The site considered here, on a nuclear transport factor 2 family protein from Bacteroidota, posed a problem of mixed chemistry. Aliphatic and aromatic side chains from helices and strands lay beside a glycine-rich loop and several charged groups. A binder had to bury the nonpolar surface while offering a partner to any polar group that it cut off from water. All structures and outcomes below were predicted by computation, and none was tested experimentally.

The target sequence was: MWLNGRSSTAPSGTKNSMPWMPSWRKSTNLPKTKNSVYFSAKRQYMETRLMIEAVLDIFIGADERDWDRCLRAFAPTVHLDYTSMAGGQPADLPAAAIVDAWKGFLPRFKATHHQLGNFTVSVKGEEAIVFFYGTATHYFPAGTGGNVWTVVGTYDAKLIQQDGRWKVSMLRLNLKYQDGNLALPELAGAAAS

The starting design, a 63-residue minibinder, was: MKSDKEKRVAILFGIMMLLVMGYKYGMSEEEVIERFKKAAESLGLDFEKEKPKLKKEMKKYSR

Predicted structure:
Amino acid sequence: MWLNGRSSTAPSGTKNSMPWMPSWRKSTNLPKTKNSVYFSAKRQYMETRLMIEAVLDIFIGADERDWDRCLRAFAPTVHLDYTSMAGGQPADLPAAAIVDAWKGFLPRFKATHHQLGNFTVSVKGEEAIVFFYGTATHYFPAGTGGNVWTVVGTYDAKLIQQDGRWKVSMLRLNLKYQDGNLALPELAGAAAS
Amino acid sequence: MKSDKEKRVAILFGIMMLLVMGYKYGMSEEEVIERFKKAAESLGLDFEKEKPKLKKEMKKYSR
């Protein structure tokens, strides 16, 4: 829907002036206000995309064994809450410790795939919460019981801006269910030793 | 000041719980202990003093 004002004498204005509006106040406010709203909305859309990409970099990095990509997407200290799967309590950890734990576990599988989707983003000041669904598929040719172990849940991630980039400072897994060969992690780990 | 070592112990406890999760899902005891040792040493903590905490948590998931 366009709301074109029918402006009578559209300024044939050059780029630096808006000849039709009262010169000193009203004209500068109105064009700047409209341009500011447009640029602000476009910037907000792009920022949302960058927040989602930070989350994607963690899981793509892990699945590609690109640990630098994974690590760079985290803030230096991360509040990690995987208690819905592991029990225990949440912890504030160096990002490197989280990545190192994943390096010790995920490569036992021949392939892993975190399919993410259903993203929503809530921004509050310089922080944001990204909610999403994740299906983690782990493949290993086990020879018995099936070759796939699947973990399904949702995630909450907190994003902060640091050095002009969005970084994940909190990651929570809310486990929904597991399916497939639930012995697969153990079978894959035994084959690697 | 009194909390600096306590902060490092809290970090090690969080790393421990990650490793116990790995153990629950099939990491070998040997790999878990080795990674825990490295974490404790990198935090300037005494691995032998901290090891009983790890063993206590692993016992919940004995296989």

Its first helix made most of the contacts. Binder I11 and I15 lay against target P94 and A97, and binder L18 met a hydrophobic patch formed by target L80, L93, I98 and A101. Further along, binder M21, K24 and Y25 gathered around target M85. Target R108 formed a hydrogen bond with the backbone of binder G26 and a salt bridge with binder E31, while binder R63 paired with target E186. Each mutant was made from the running best, initially this design, and compared with it.

The mutation K24L replaced a lysine in the first helix that hydrogen-bonded to the backbone of target M85. Predicted binding went down, and the mutation was dropped. The mutant could not be placed on the target with confidence, so its contacts remained unknown. Leucine has no side-chain donor to offer a backbone carbonyl, which may have accounted for the loss.

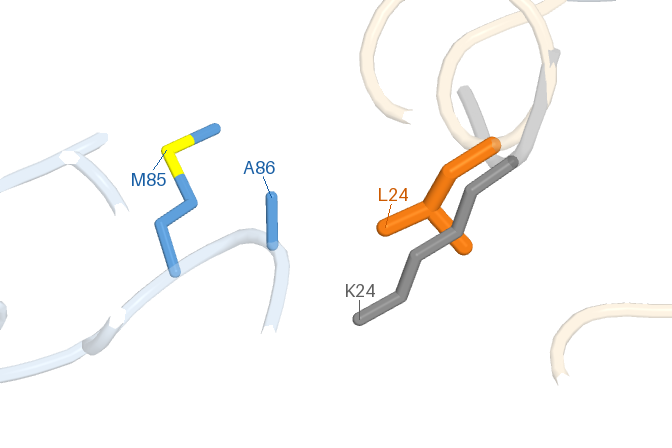
K24L is shown near target M85 and A86, with the old side chain in gray, the new one in orange and target residues in blue. Dashes in these pictures mark polar contacts in a single prediction; the text follows the consensus of the predictions, so the two can differ.

Y61I altered a tyrosine in the third helix that only grazed target A86. The model expected essentially unaltered binding, and the running best was retained. The isoleucine found no lasting contact with the target, although binder F13 now rested against target Q89. The tyrosine had probably contributed too little to be missed.

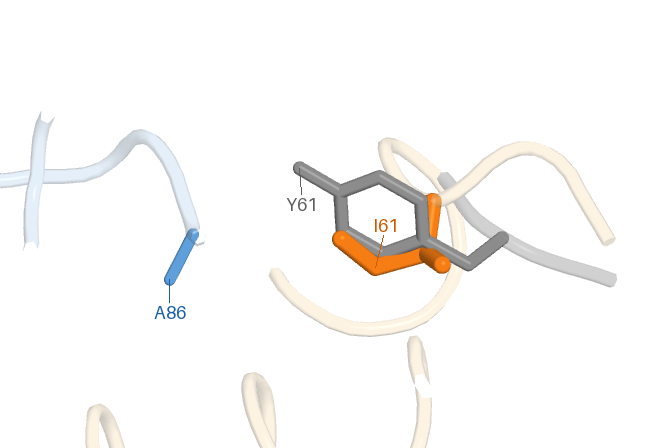
Y61I is shown with target A86.

M21L exchanged a methionine in the first helix that lay against target Y82, M85 and A86. Predicted binding after the change was about the same, and methionine stayed. Leucine still reached M85 and A86 but not Y82, and binder Y25 lost its hydrogen bond to the M85 backbone. That these losses were tolerated suggested that the exact packing at position 21 mattered little.

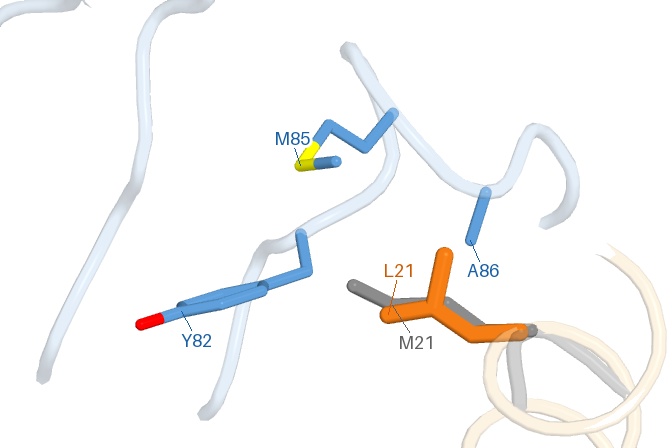
M21L is shown with target Y82, M85 and A86.

F13M changed a phenylalanine in the first helix that had no persistent contact with the target in the running best. The mutation improved predicted affinity and was carried forward. Methionine made no persistent contact either, so the interface offered no explanation for the gain.

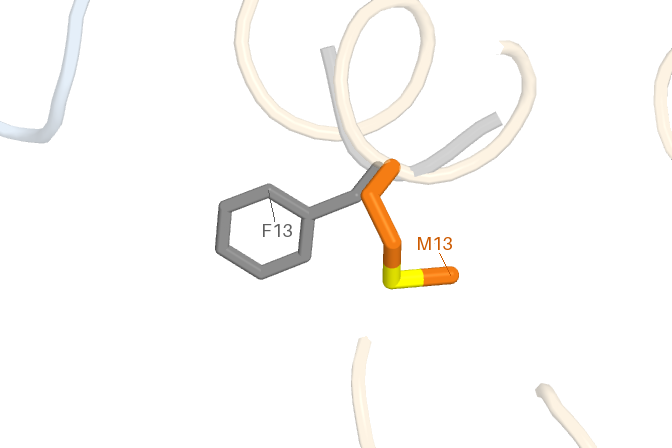
F13M is shown alone, with no target residue close enough to be drawn.

G22L placed a side chain on a glycine of the first helix that had not engaged the target in any consistent way. The resulting binder was likely tighter than the running best, and replaced it. The leucine nestled against target A101 and F105. Binder M27 gained contacts with target G104 and F105, and binder R35 gained a hydrogen bond to the backbone of target D100, while binder L18 parted from target L93. The leucine probably filled vacant space over a nonpolar face of the target helix, and its greater helix propensity may also have helped.

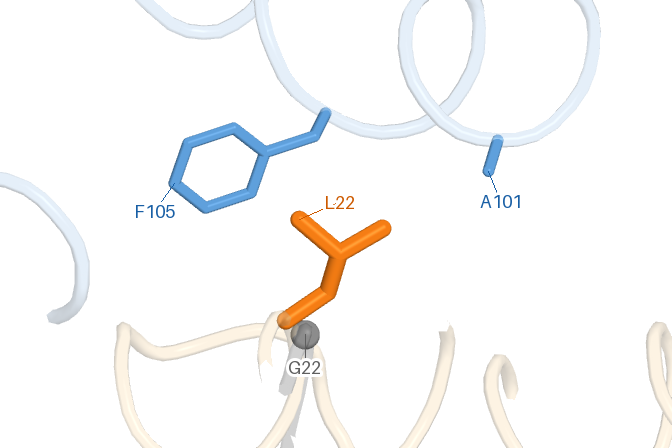
G22L is shown with target A101 and F105.

R35Q neutralized an arginine in the second helix that held target D100 through both a salt bridge and a hydrogen bond to its backbone. With this mutation the predicted affinity fell, and arginine was kept. Glutamine hydrogen-bonded to the backbone of target D100 and A101, but could form no salt bridge. Neutral hydrogen bonds were apparently a poor substitute for a positive charge beside the aspartate.

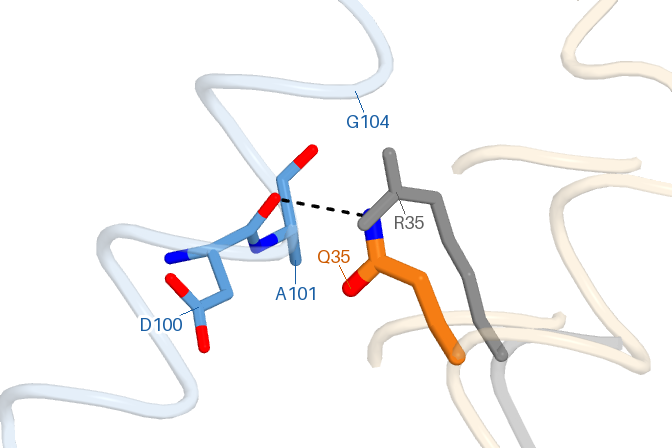
R35Q is shown with target D100, A101 and G104.

L18Y introduced a phenol ring where leucine had rested on target L80, I98 and A101. Computed binding went down sharply, and the mutant was discarded. The tyrosine kept L80 and A101, lost I98, and extended to target W102, with which it both packed and formed a hydrogen bond. A large, rigid ring may have fitted this patch too poorly for the new interactions to compensate.

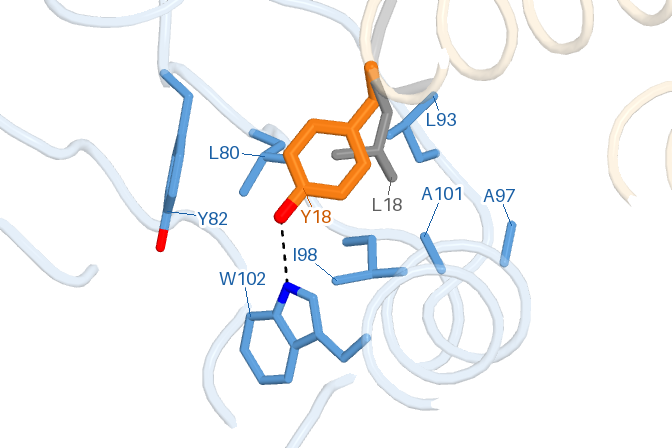
L18Y is shown with target residues including L80, I98, A101 and W102.

Y25H shrank the aromatic residue near the end of the first helix, which lay against target M85, F105, W149 and Q178 and hydrogen-bonded to Q178. Given this change, the model expected diminished binding, so tyrosine remained. Histidine retained M85 and W149 but reached neither F105 nor Q178, and binder L18 lost touch with target L80. The smaller, more polar ring was probably unable to cover the hydrophobic surface and span the distance to the glutamine.

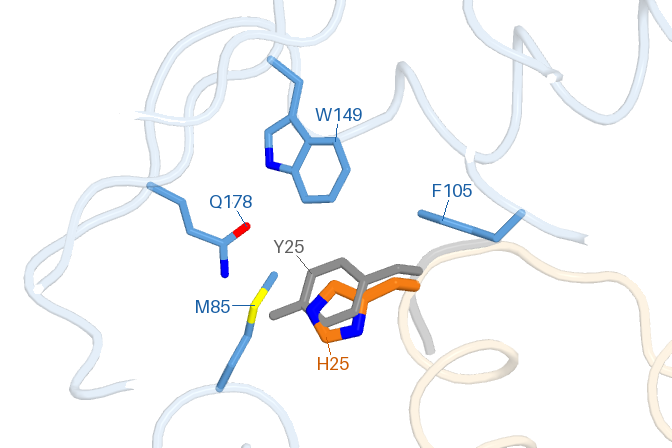
Y25H is shown with target M85, F105, W149 and Q178.

L18I substituted an isomer for the leucine that contacted target L80, I98 and A101. Binding afterward was predicted to be much the same, and the mutation was not adopted. Isoleucine met target L80, L93 and I98, in effect trading A101 for L93, while binder M27 came away from target G104. The patch seemed to accept either branching pattern in an aliphatic side chain of this volume.

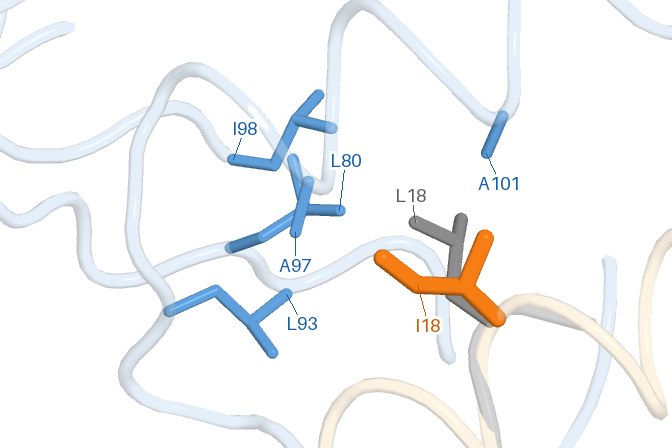
L18I is shown with target L80, L93, A97, I98 and A101.

Y61V returned to the tyrosine of the third helix, which in the current running best hydrogen-bonded to the backbone of target A86. The mutation left predicted affinity roughly as it was and was set aside. Valine, like isoleucine before it, made no stable contact with the target. This hydrogen bond therefore appeared to be worth little, perhaps because water could readily replace it.

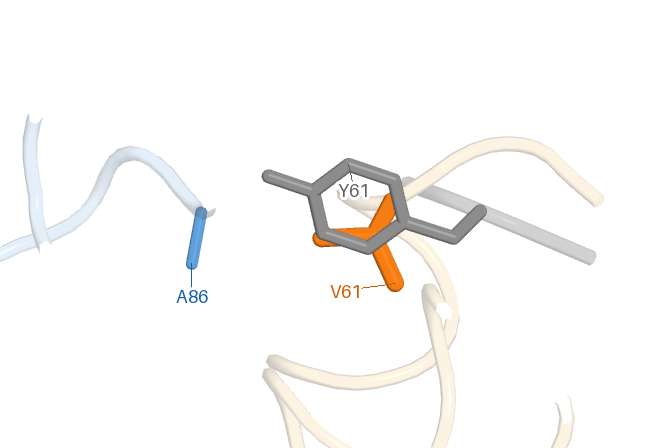
Y61V is shown with target A86.

Y25R put a long, charged side chain in place of the tyrosine that contacted target M85, F105 and W149 and hydrogen-bonded to target Q178. This binder was likely looser than the running best and was not pursued. Arginine preserved the hydrogen bond and lay against F105 and W149, but lost M85. Binder K24 also gave up its bond to the M85 backbone, and binder L18 its contact with target L80. Taken with the histidine result, this suggested that tyrosine served by combining a broad ring with a polar tip, and that each replacement reproduced only part of that arrangement.

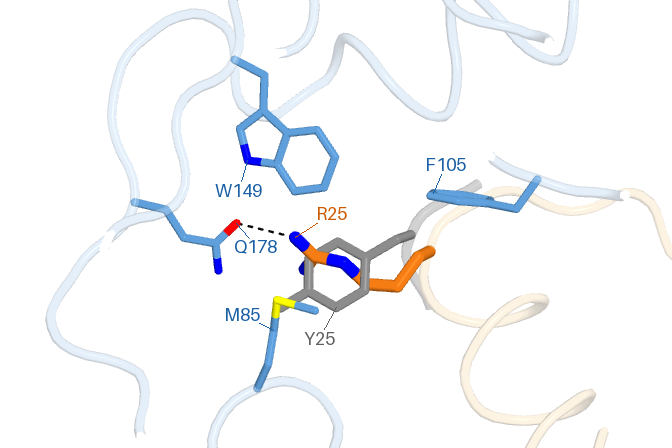
Y25R is shown with target M85, F105, W149 and Q178.

M17F changed a methionine in the first helix that just brushed target G88. With this mutation the predicted affinity rose, and the mutant became the running best. The phenylalanine lay against G88 and Q89 of the target loop, although binder L18 no longer contacted target L80 or I98. Glycine leaves its backbone exposed, and a flat ring may have covered that surface better than a flexible methionine.

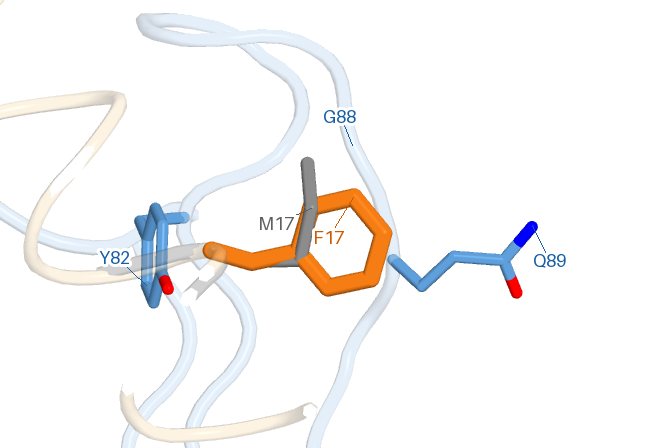
M17F is shown with target Y82, G88 and Q89.

M21G removed the side chain of the methionine that now rested on target Y82 and A86. Predicted binding went up, and glycine was carried forward. It made only a glancing contact with A86, and binder Y61 lost its hydrogen bond to the backbone of that residue. The contacts did not explain the improvement. Since leucine had been neutral in an earlier design, one possibility was that bulk here earned little, and that removing it eased crowding beside the newly introduced F17, a helical turn away.

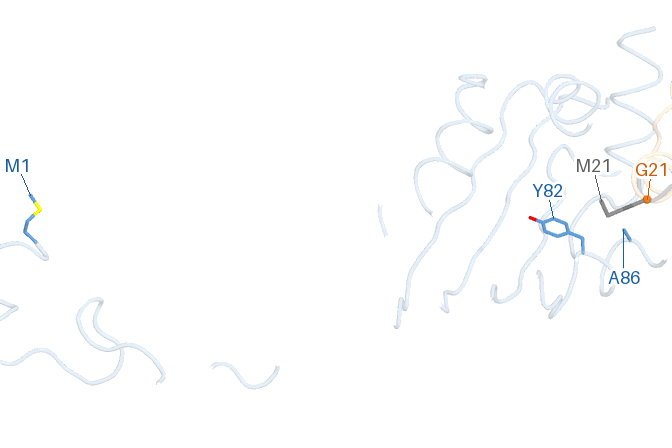
M21G is shown with target M1, Y82 and A86.

L18N made position 18 polar, at a stage when the leucine contacted only target A101. The model expected greatly diminished binding, and leucine was retained. Asparagine lay against target L93 instead. Binder I15 gained contacts with target L93 and P94, and binder E31 formed a salt bridge with target R108, while binder R35 lost its bond to the backbone of target D100. Burying an amide among nonpolar residues was probably costly, and the leucine seemed to matter more than its sparse contacts implied.

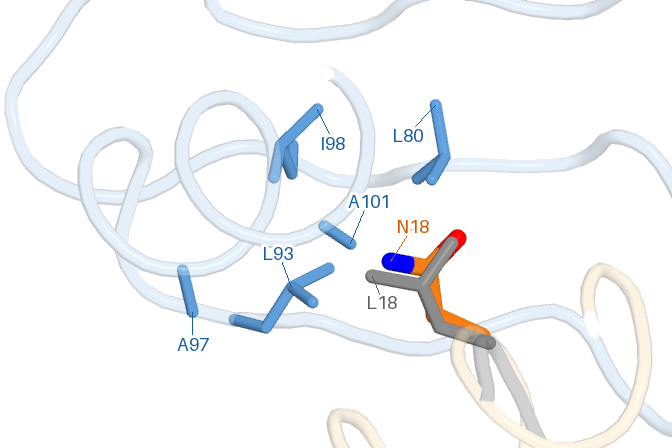
L18N is shown with target L80, L93, A97, I98 and A101.

E31D shortened a glutamate in the second helix that, in the running best, merely skimmed target G104. Modelled binding after the change was about the same, and glutamate stayed. Aspartate had no sustained contact with the target. The starting salt bridge to target R108 was already absent, so a change that conserved the charge presumably had little to disturb.

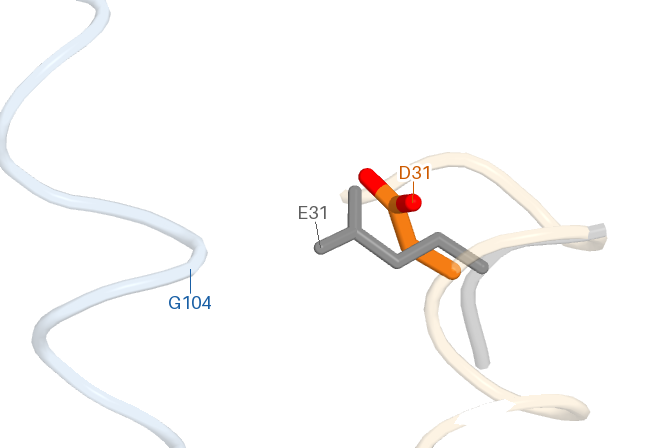
E31D is shown with target G104.

G14E added an acidic side chain to a glycine of the first helix that lightly touched target A91 and L93. The mutation weakened predicted affinity and was not kept. The binder adopted a different pose, in which the glutamate had no regular contact with the target. The original pose had probably left no room for a side chain facing the target strand.

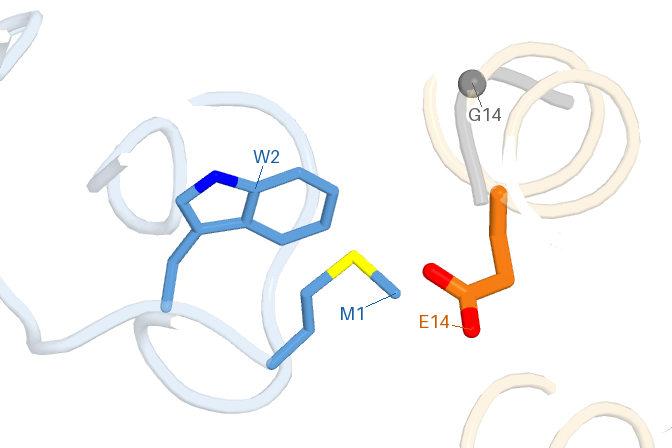
G14E is shown with target M1 and W2, with the old binder laid onto the new pose.

L18F offered a wholly nonpolar ring in place of the leucine resting on target A101. The mutant was likely far looser than the running best, which stood. Phenylalanine contacted target L80, L93, I98, A101 and W102, and binder I15 reached target P94. Salt bridges also appeared from binder E31 to target R108 and from binder K38 to target D100. However, binder F17 lost target G88, and binder K24 lost its bond to the backbone of target M85. As with tyrosine, the ring may have been too bulky to let the helix seat properly, despite the more extensive contacts.

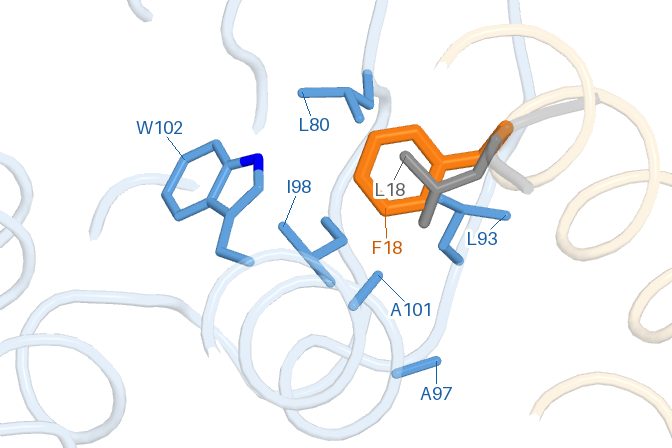
L18F is shown with target L80, L93, A97, I98, A101 and W102.

G14S made a smaller addition to the glycine that grazed target A91 and L93. With serine the predicted affinity fell steeply, and glycine was preserved. The serine lay against A91 and hydrogen-bonded to the backbone of target D92, but binder F17 lost its contact with target G88. Together with the glutamate result, this suggested that even a short side chain hindered the close approach of the helix. The contacts did not explain why serine cost more than glutamate.

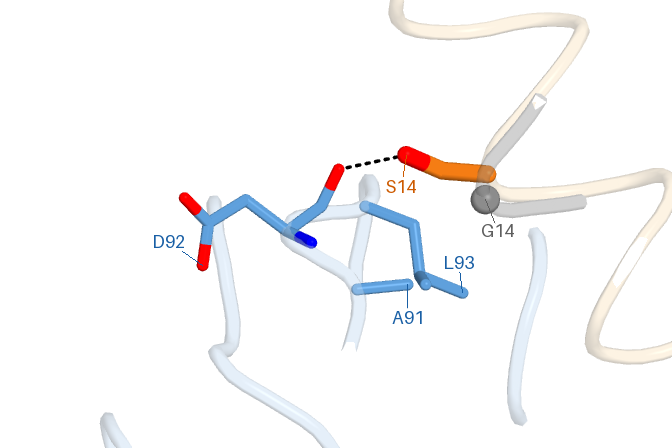
G14S is shown with target A91, D92 and L93.

The best design overall carried F13M+M17F+M21G+G22L. It was predicted to bind far better than the starting design, and its interface was modelled with confidence.

Its sequence was: MKSDKEKRVAILMGIMFLLVGLYKYGMSEEEVIERFKKAAESLGLDFEKEKPKLKKEMKKYSR

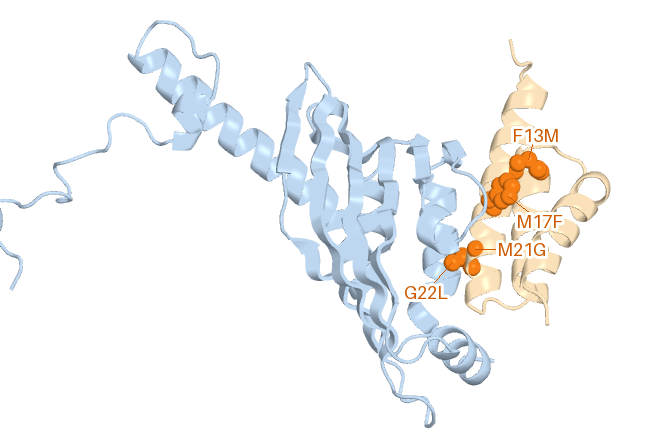
The whole final complex is shown with the target in pale blue, the binder in pale orange and the side chains that differ from the start as orange spheres.

For this target, the predictions favored an interface carried by the first helix of the binder, with each side chain sized to the surface opposite. They favored a medium aliphatic residue, leucine or isoleucine, at position 18, leucine at 22 against target A101 and F105, and an aromatic ring at 17 over target G88 and Q89. Glycine was preferred at 14 and, alongside F17, at 21. Tyrosine at 25 covered target M85, F105 and W149 while hydrogen-bonding to Q178, lysine at 24 addressed the M85 backbone, and arginine at 35 supplied a countercharge to target D100. Binder I11, I15, G26 and M27 also contacted the target but were never varied. Methionine was favored at 13 for no evident reason, and the changes tried at 31 and 61 made little difference.

The predictions argued against aromatic or polar residues at 18, added side chains at 14, histidine or arginine at 25, and loss of the positive side chains at 24 and 35. Additional contacts were no guarantee of better predicted binding, and proved most useful where they appeared to fill available space without crowding the helix against the target.